Antibody variants against an AsnC family regulator

The target is an AsnC family transcriptional regulator from Paraburkholderia, possibly a single domain of the protein. The site spans several strands and the neighbouring helices and loops.

Target sequence: MTSQDQDPIGAAPSSLTVRAAAGQLRIIPVWQALGQHAAHAKRIRVHCSRKQDFFEMTVTFESVSPTALTDITRRLSAQPWVVAASLHTAPASPPRGDS

Starting antibody Fv, VH and VL: VH: QVQLVQSGAEVKKPGASVKVSCKGSGYFSTNDDFHWVRQAPGQRLEWIGEIELLLDITRYNQKFKGRVTLTVDISASTAYMELSSLRSEDTAVYYCARAHVFKDRLDIWGQGTLVTVSS VL: DVVMTQSPLSLPVTPGEPASISCRSSQSINAPILARSLNWYLQKPGQSPQLLIYGASNRASGVPDRFSGSGSGTDFTLKISRVEAEDVGVYYCMQGFVIPFTFGQGTKVEIK

Structure prediction before any mutation:
């Protein structure tokens, strides 16, 4: 095998958050929208608040191209059950503070 | 090998606050998550919340809404949990635990801190 | 909240015999994903919890191979192929997927 199929090295960790009205979150469609990138999902959290009328899912990725995640976020935002979808990228690591 | 060493036992009156510290023997990194879990006498473990350093997100068990604050001082390698408006049912052993954000499991636990709330 | 239900709650065993602990989740809507965050902990007498199994079936570092985890959907099992005296304590399953994270009631394993 000589082909190389790699994401950009050193891509900052990112998280994708999808919010729906309470009871309207469709987790399987989110997972399906991730497609091949689901293998790079390292953390999944679901937060449900009927009092505040939202359910949301946050997926954190170690290294997935920002372009791919932006496209996924755009496609999810277009779905009628999605109130909001957003992508959050970790800031660059600051220098360590040693004394 | 990181070890987590918690502050000592506390006795508090109802209405007071307690702040439990959780100090690591090694450096903390932005890839570390810190969780707090408590265990009242004879009861199951109960998750209080987590603080994710990578994206600076804190999540709380809604049961404790408004009474708990989680913080991390990375330069001091110390995580903190503060619980206010204490009640007798808050009497428990409080544990801190660490997860690596990309491994998502609580593999390092502190020794526990007994907090007793009594009149 | 997702309720995790363990069975049995008390499990007296004879050393050398197998043991099996069940954990069931109250939520089924995301069962295929739940296993990724299903963990087992052991709390030995007087000690902090320690991780045994993560992701339903993966042994944590240093955990003997007599411990195994399995399951999918909403039903999970921890097995000890041959119980040893050092295995006494309370075993908890935990889901770390839906906030708040929740633990089972615990299964107290003790030598009879």

Numbering is sequential along each chain rather than by an antibody scheme. Binding was never measured, so every structure and outcome here comes from a structure prediction model. Each variant is compared with the parent sequence, the best design up to that point.

1. Q: What does VH Asp104Arg do in CDR-H3?
A: Predicted affinity decreases sharply. The aspartate forms a salt bridge with target Arg45, whereas the variant cannot be placed reliably on the target. Reversing the charge probably turns attraction into repulsion.

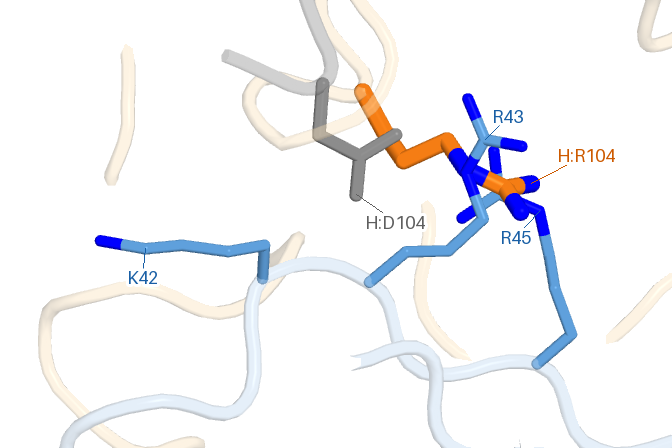
VH Asp104Arg overlaid on the parent pose near target Lys42, Arg43 and Arg45, with the old side chain gray, the new one orange and target residues blue. Throughout, dashed lines are the polar contacts of just the one model drawn; a bond that most other predictions lack is treated as absent in the text.

2. Q: How does VL Ile29Arg fare in CDR-L1?
A: It comes out far ahead in the prediction and becomes the parent sequence. Neither side chain makes a consistent contact with the target, so the contacts do not explain the gain.

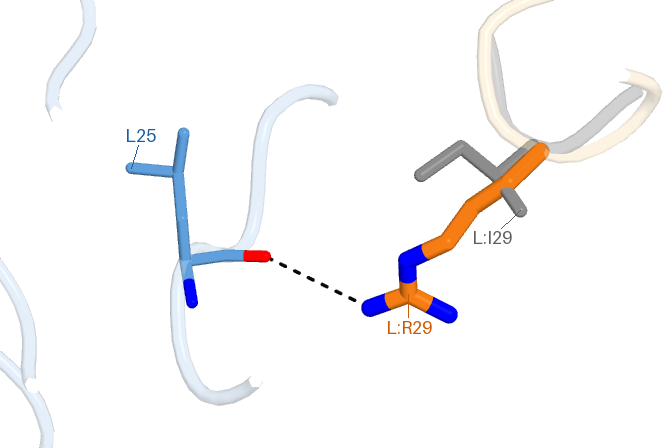
VL Ile29Arg with target Leu25.

3. Q: What about VL Asn30Phe, next along the loop?
A: Predicted affinity increases, and the edit is kept. The asparagine only grazes target Ile27, while the phenylalanine rests against target Val46, plausibly a better match for this hydrophobic patch. VL Arg29 also now touches target Gly23 and Phe55 and hydrogen-bonds to that glycine's backbone.

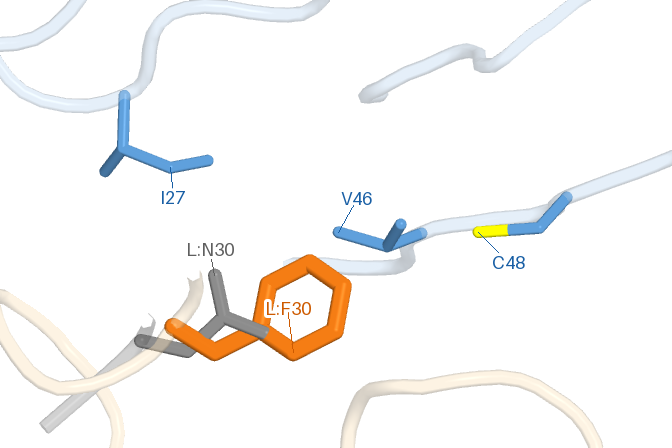
VL Asn30Phe with target Ile27, Val46 and Cys48.

4. Q: What follows from VH Asp104Asn?
A: The variant scores below the parent sequence. The aspartate lies against target Arg43 and pairs with target Arg45, but the asparagine merely brushes target Lys42 and Arg45. The two side chains are similar in size, which points to the missing charge as the cause.

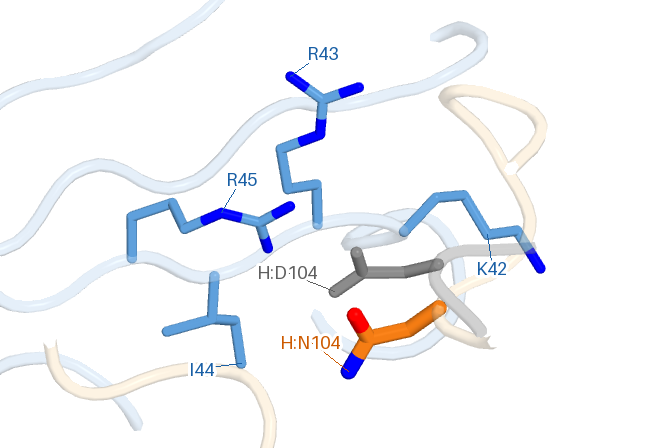
VH Asp104Asn with target Lys42, Arg43, Ile44 and Arg45.

5. Q: What is the effect of VH Glu50Gln in CDR-H2?
A: Predicted affinity decreases greatly. The glutamate makes its own salt bridge to target Arg45, and with the neutral amide no dependable binding pose emerges. That arginine appears to need an acidic partner here too.

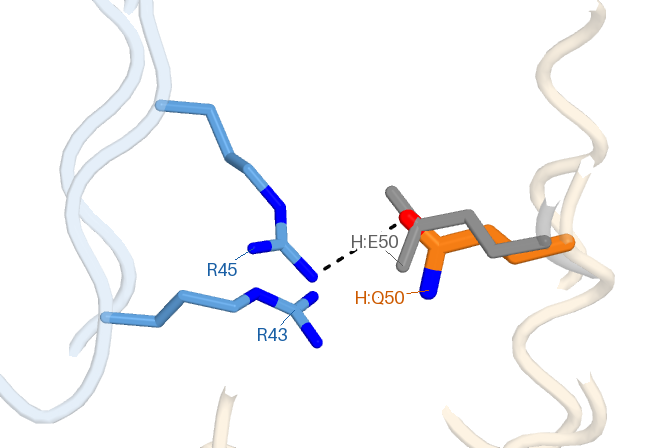
VH Glu50Gln with target Arg43 and Arg45.

6. Q: How does VH Val101Ser in CDR-H3 compare?
A: It comes out behind in the prediction. The valine sits against target Arg43, while the smaller, polar serine holds no lasting contact. Arginine has a hydrocarbon stem as well as a charged tip, so a nonpolar neighbour may suit it.

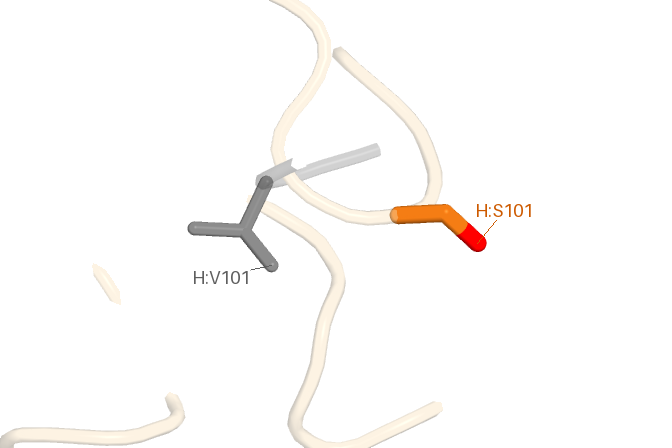
VH Val101Ser, with the parent overlaid on the new pose and no target residue near enough to draw.

7. Q: What happens with VH Asp104Trp?
A: It scores far below the parent sequence. The tryptophan spreads across target Lys42, Arg43 and Ile44 and hydrogen-bonds to the lysine's backbone, but the salt bridge to target Arg45 is gone. The added surface seems a poor substitute for the charge pair.

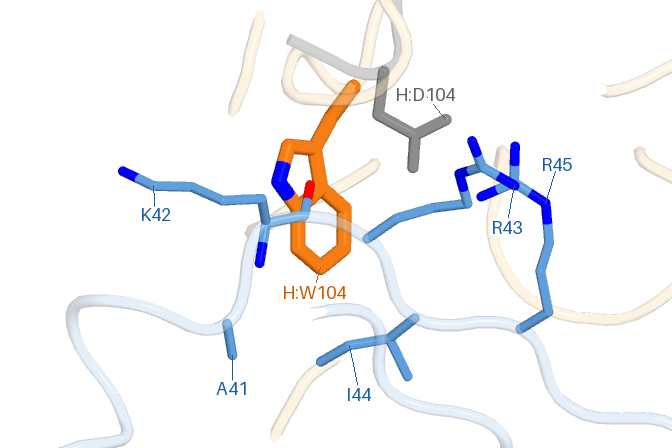
VH Asp104Trp with target Ala41 through Arg45.

8. Q: What does VH Arg59Ser do in CDR-H2?
A: Predicted affinity decreases steeply. The arginine lies against target Arg45 despite their like charges, whereas the serine has no stable contact. The binder shifts, and VH Asp33 loses its salt bridge to target Arg43 while VH Glu52 gains one to target Arg45. The long side chain may help hold the pose.

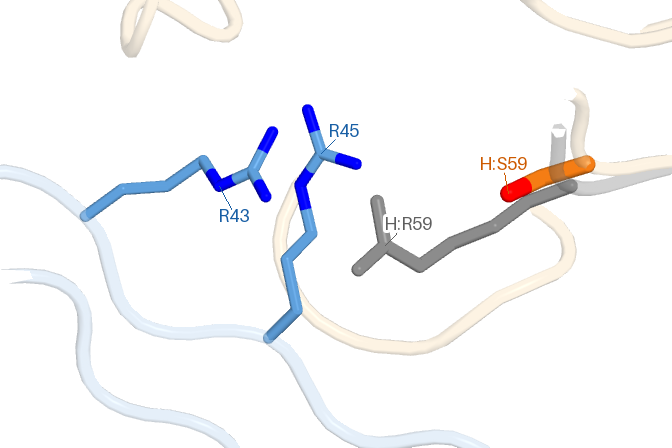
VH Arg59Ser with target Arg43 and Arg45.

9. Q: How does VH Leu55Phe fare in the same loop?
A: It scores above the parent sequence and is carried forward. The leucine touches target Ala90, and the phenylalanine keeps that contact while reaching target Ser14, Ser15 and Thr60. Its broad ring probably covers these small residues more fully.

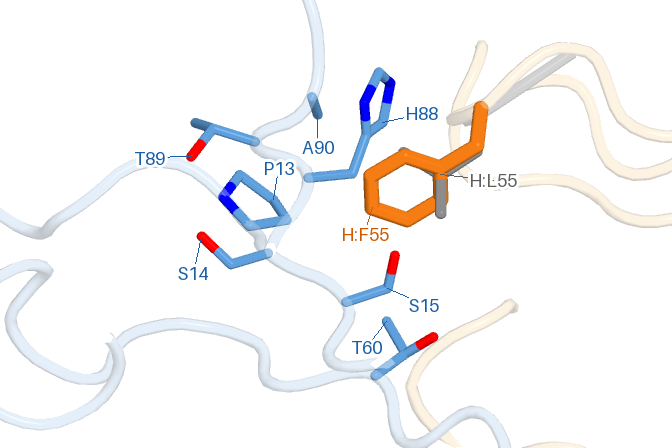
VH Leu55Phe with target residues including Ser14, Ser15, Thr60 and Ala90.

10. Q: What comes of VH Phe102Trp in CDR-H3?
A: Predicted affinity is about unchanged, and the phenylalanine stays. Both rings meet target Pro13, Lys42 and Glu62. The tryptophan adds target Thr60 and Phe61 and a hydrogen bond to target Glu62, with no evident net benefit.

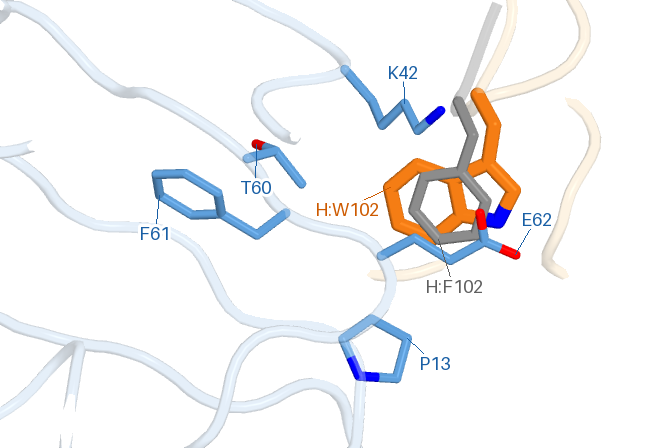
VH Phe102Trp with target Pro13, Lys42, Thr60, Phe61 and Glu62.

11. Q: What about VH Arg59Glu?
A: The variant comes out far behind in the prediction. An acid might be expected to pair with target Arg45, but the glutamate hydrogen-bonds to target His47 instead. VH Phe55 also loses touch with target Ser14 and Ser15. As with serine, losing the packing against target Arg45 seems to outweigh any relief from repulsion.

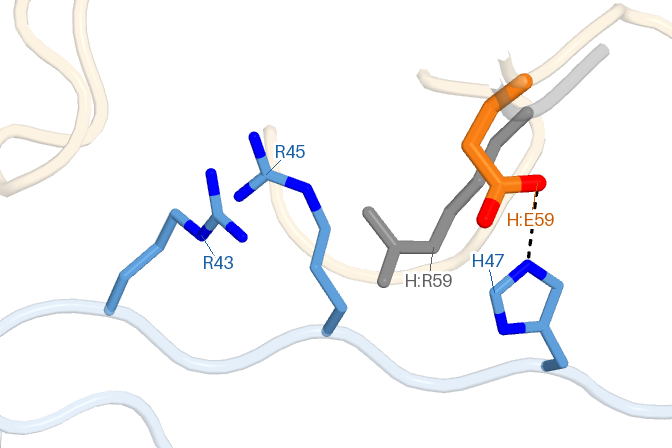
VH Arg59Glu with target Arg43, Arg45 and His47.

12. Q: How does VH Asp104Tyr compare?
A: Predicted affinity decreases by a wide margin. The tyrosine contacts target Lys42, Arg43 and Ile44 and hydrogen-bonds to the isoleucine's backbone. Like tryptophan, it gives up the salt bridge to target Arg45, which is the likely cost.

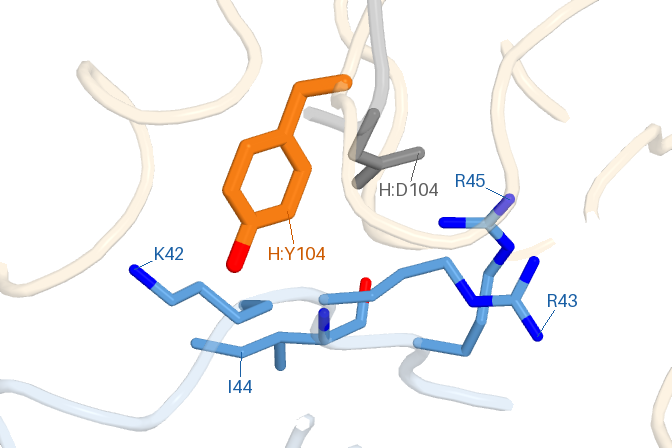
VH Asp104Tyr with target Lys42, Arg43, Ile44 and Arg45.

13. Q: What follows from VH Val101Gln?
A: It scores below the parent sequence. The glutamine drops the valine's contact with target Arg43 and finds no regular partner. VH Phe102 now touches that arginine, apparently without making up the loss.

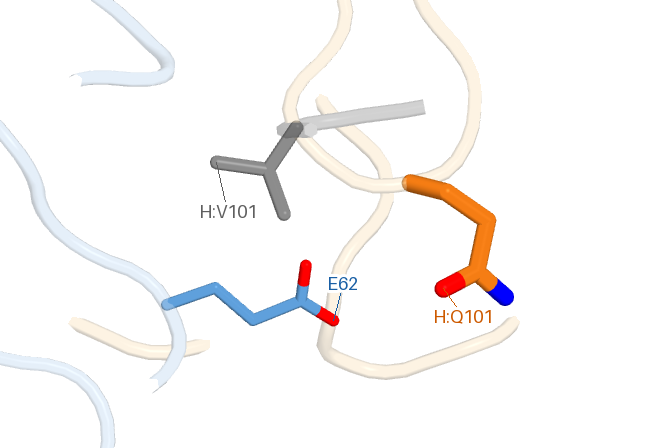
VH Val101Gln near target Glu62, with the parent overlaid on the new pose.

14. Q: What is the effect of VH Asp56Phe in CDR-H2?
A: It comes out roughly level in the prediction and is not kept. Neither residue consistently engages the target, which may be why so large a chemical change is tolerated. Elsewhere, VH Asp33 gains a salt bridge to target Arg45, and VH Phe55 loses contact with target Ser14.

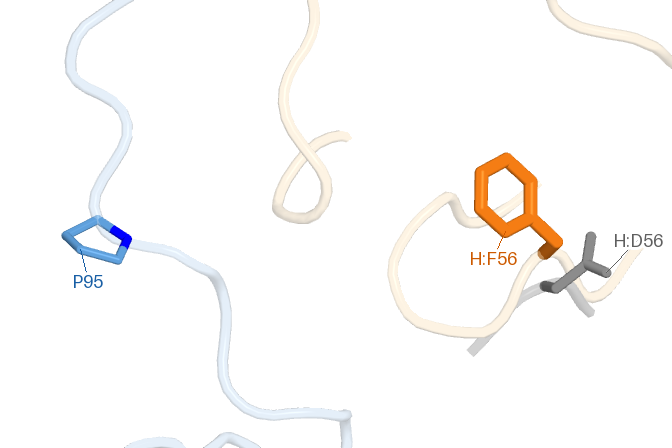
VH Asp56Phe with target Pro95.

15. Q: What happens with VL Arg29Trp?
A: Predicted affinity holds about steady, so the arginine remains. It touches target Phe55, and the tryptophan extends this to target Leu25, Ile27, Val46 and Cys48. However, VL Phe30 loses its contact with target Val46, so the neighbouring rings may compete for the same patch.

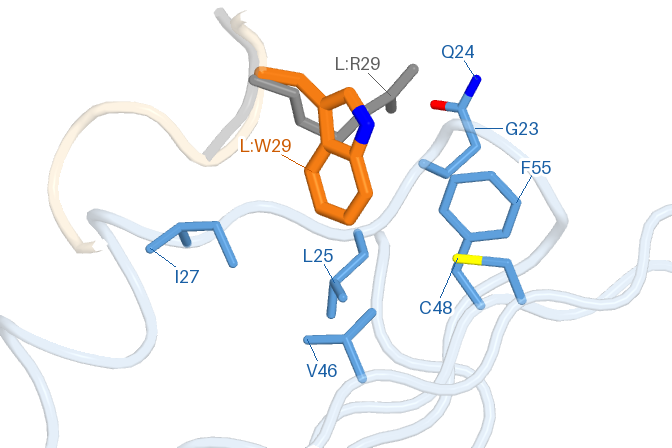
VL Arg29Trp with target residues including Leu25, Ile27, Val46, Cys48 and Phe55.

16. Q: How does VH Ile57Thr fare in CDR-H2?
A: It scores about even with the parent sequence, which is retained. Neither side chain has a persistent target contact, consistent with a position that contributes little to the interface.

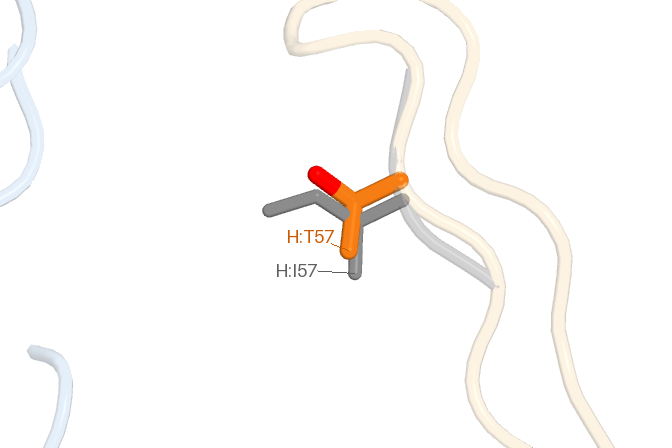
VH Ile57Thr, with no target residue near enough to draw.

17. Q: What does VH Val101Lys do?
A: Predicted affinity decreases. The lysine makes no settled contact in place of the valine's with target Arg43, and VH Asp104 also stops touching that arginine. A positive charge may be unwelcome here, but lost valine packing is the explanation that also fits serine and glutamine.

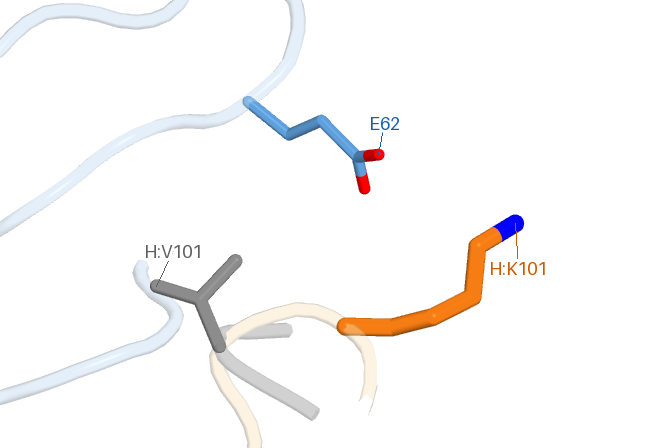
VH Val101Lys near target Glu62, with the parent overlaid on the new pose.

18. Q: What comes of VH Asp104Gly?
A: It falls far behind in the prediction. Glycine keeps neither the contact with target Arg43 nor the salt bridge to target Arg45. Small, large, neutral and basic replacements all score below aspartate, suggesting that its negative charge is what counts.

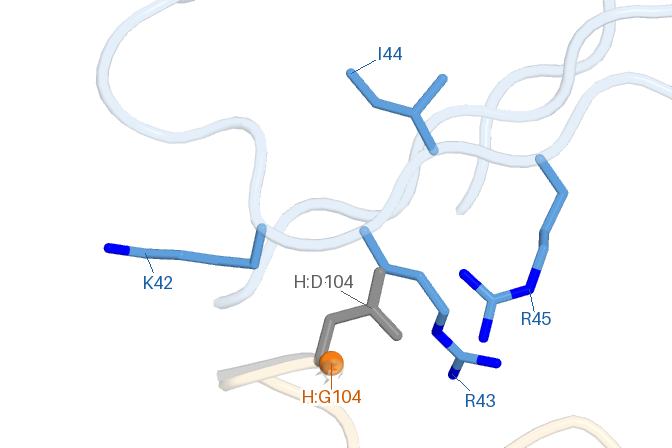
VH Asp104Gly with target Lys42, Arg43, Ile44 and Arg45.

The best design overall carries VL Ile29Arg, VL Asn30Phe and VH Leu55Phe. It comes out far ahead of the start in the prediction, and its interface is modelled with confidence.

Final sequence: VH: QVQLVQSGAEVKKPGASVKVSCKGSGYFSTNDDFHWVRQAPGQRLEWIGEIELLFDITRYNQKFKGRVTLTVDISASTAYMELSSLRSEDTAVYYCARAHVFKDRLDIWGQGTLVTVSS VL: DVVMTQSPLSLPVTPGEPASISCRSSQSRFAPILARSLNWYLQKPGQSPQLLIYGASNRASGVPDRFSGSGSGTDFTLKISRVEAEDVGVYYCMQGFVIPFTFGQGTKVEIK

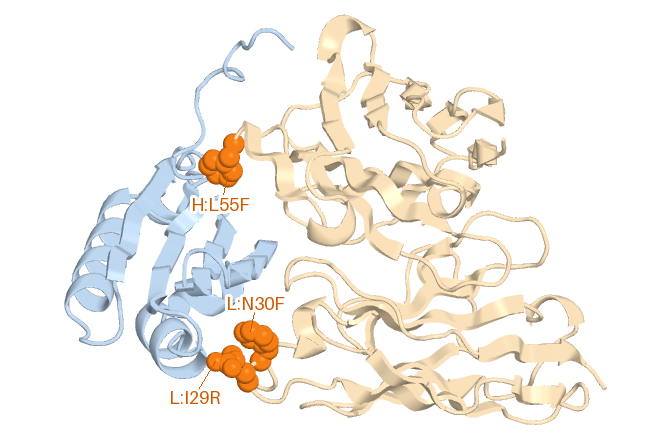
The final complex, with the target pale blue, the binder pale orange and side chains that differ from the start as orange spheres.

The predictions favor a binder that surrounds target Arg43 and Arg45 with acids. VH Glu50 and Asp104 pair with target Arg45, while VH Asp33 and Glu52, both left unedited, pair with target Arg43. Packing against these arginines also appears to matter, with compact, nonpolar valine preferred at VH 101 and arginine at VH 59 despite its charge.

Around this charged centre, the predictions favor phenylalanine at VH 55, over target Ser14, Ser15, Thr60 and Ala90, and at VL 30, against target Ile27 and Val46. Phenylalanine and tryptophan serve about equally at VH 102. At VL 29, arginine is strongly preferred to isoleucine for unclear reasons, and tryptophan does about as well as arginine. VL Phe97 and Ile99 form backbone hydrogen bonds with target Val46, though no variant tests them.

The changes to avoid, according to the predictions, are removing the acid at VH 50 or 104, even in exchange for broader aromatic contact, placing a polar or charged residue at VH 101, and replacing VH Arg59 merely because it sits beside another positive charge.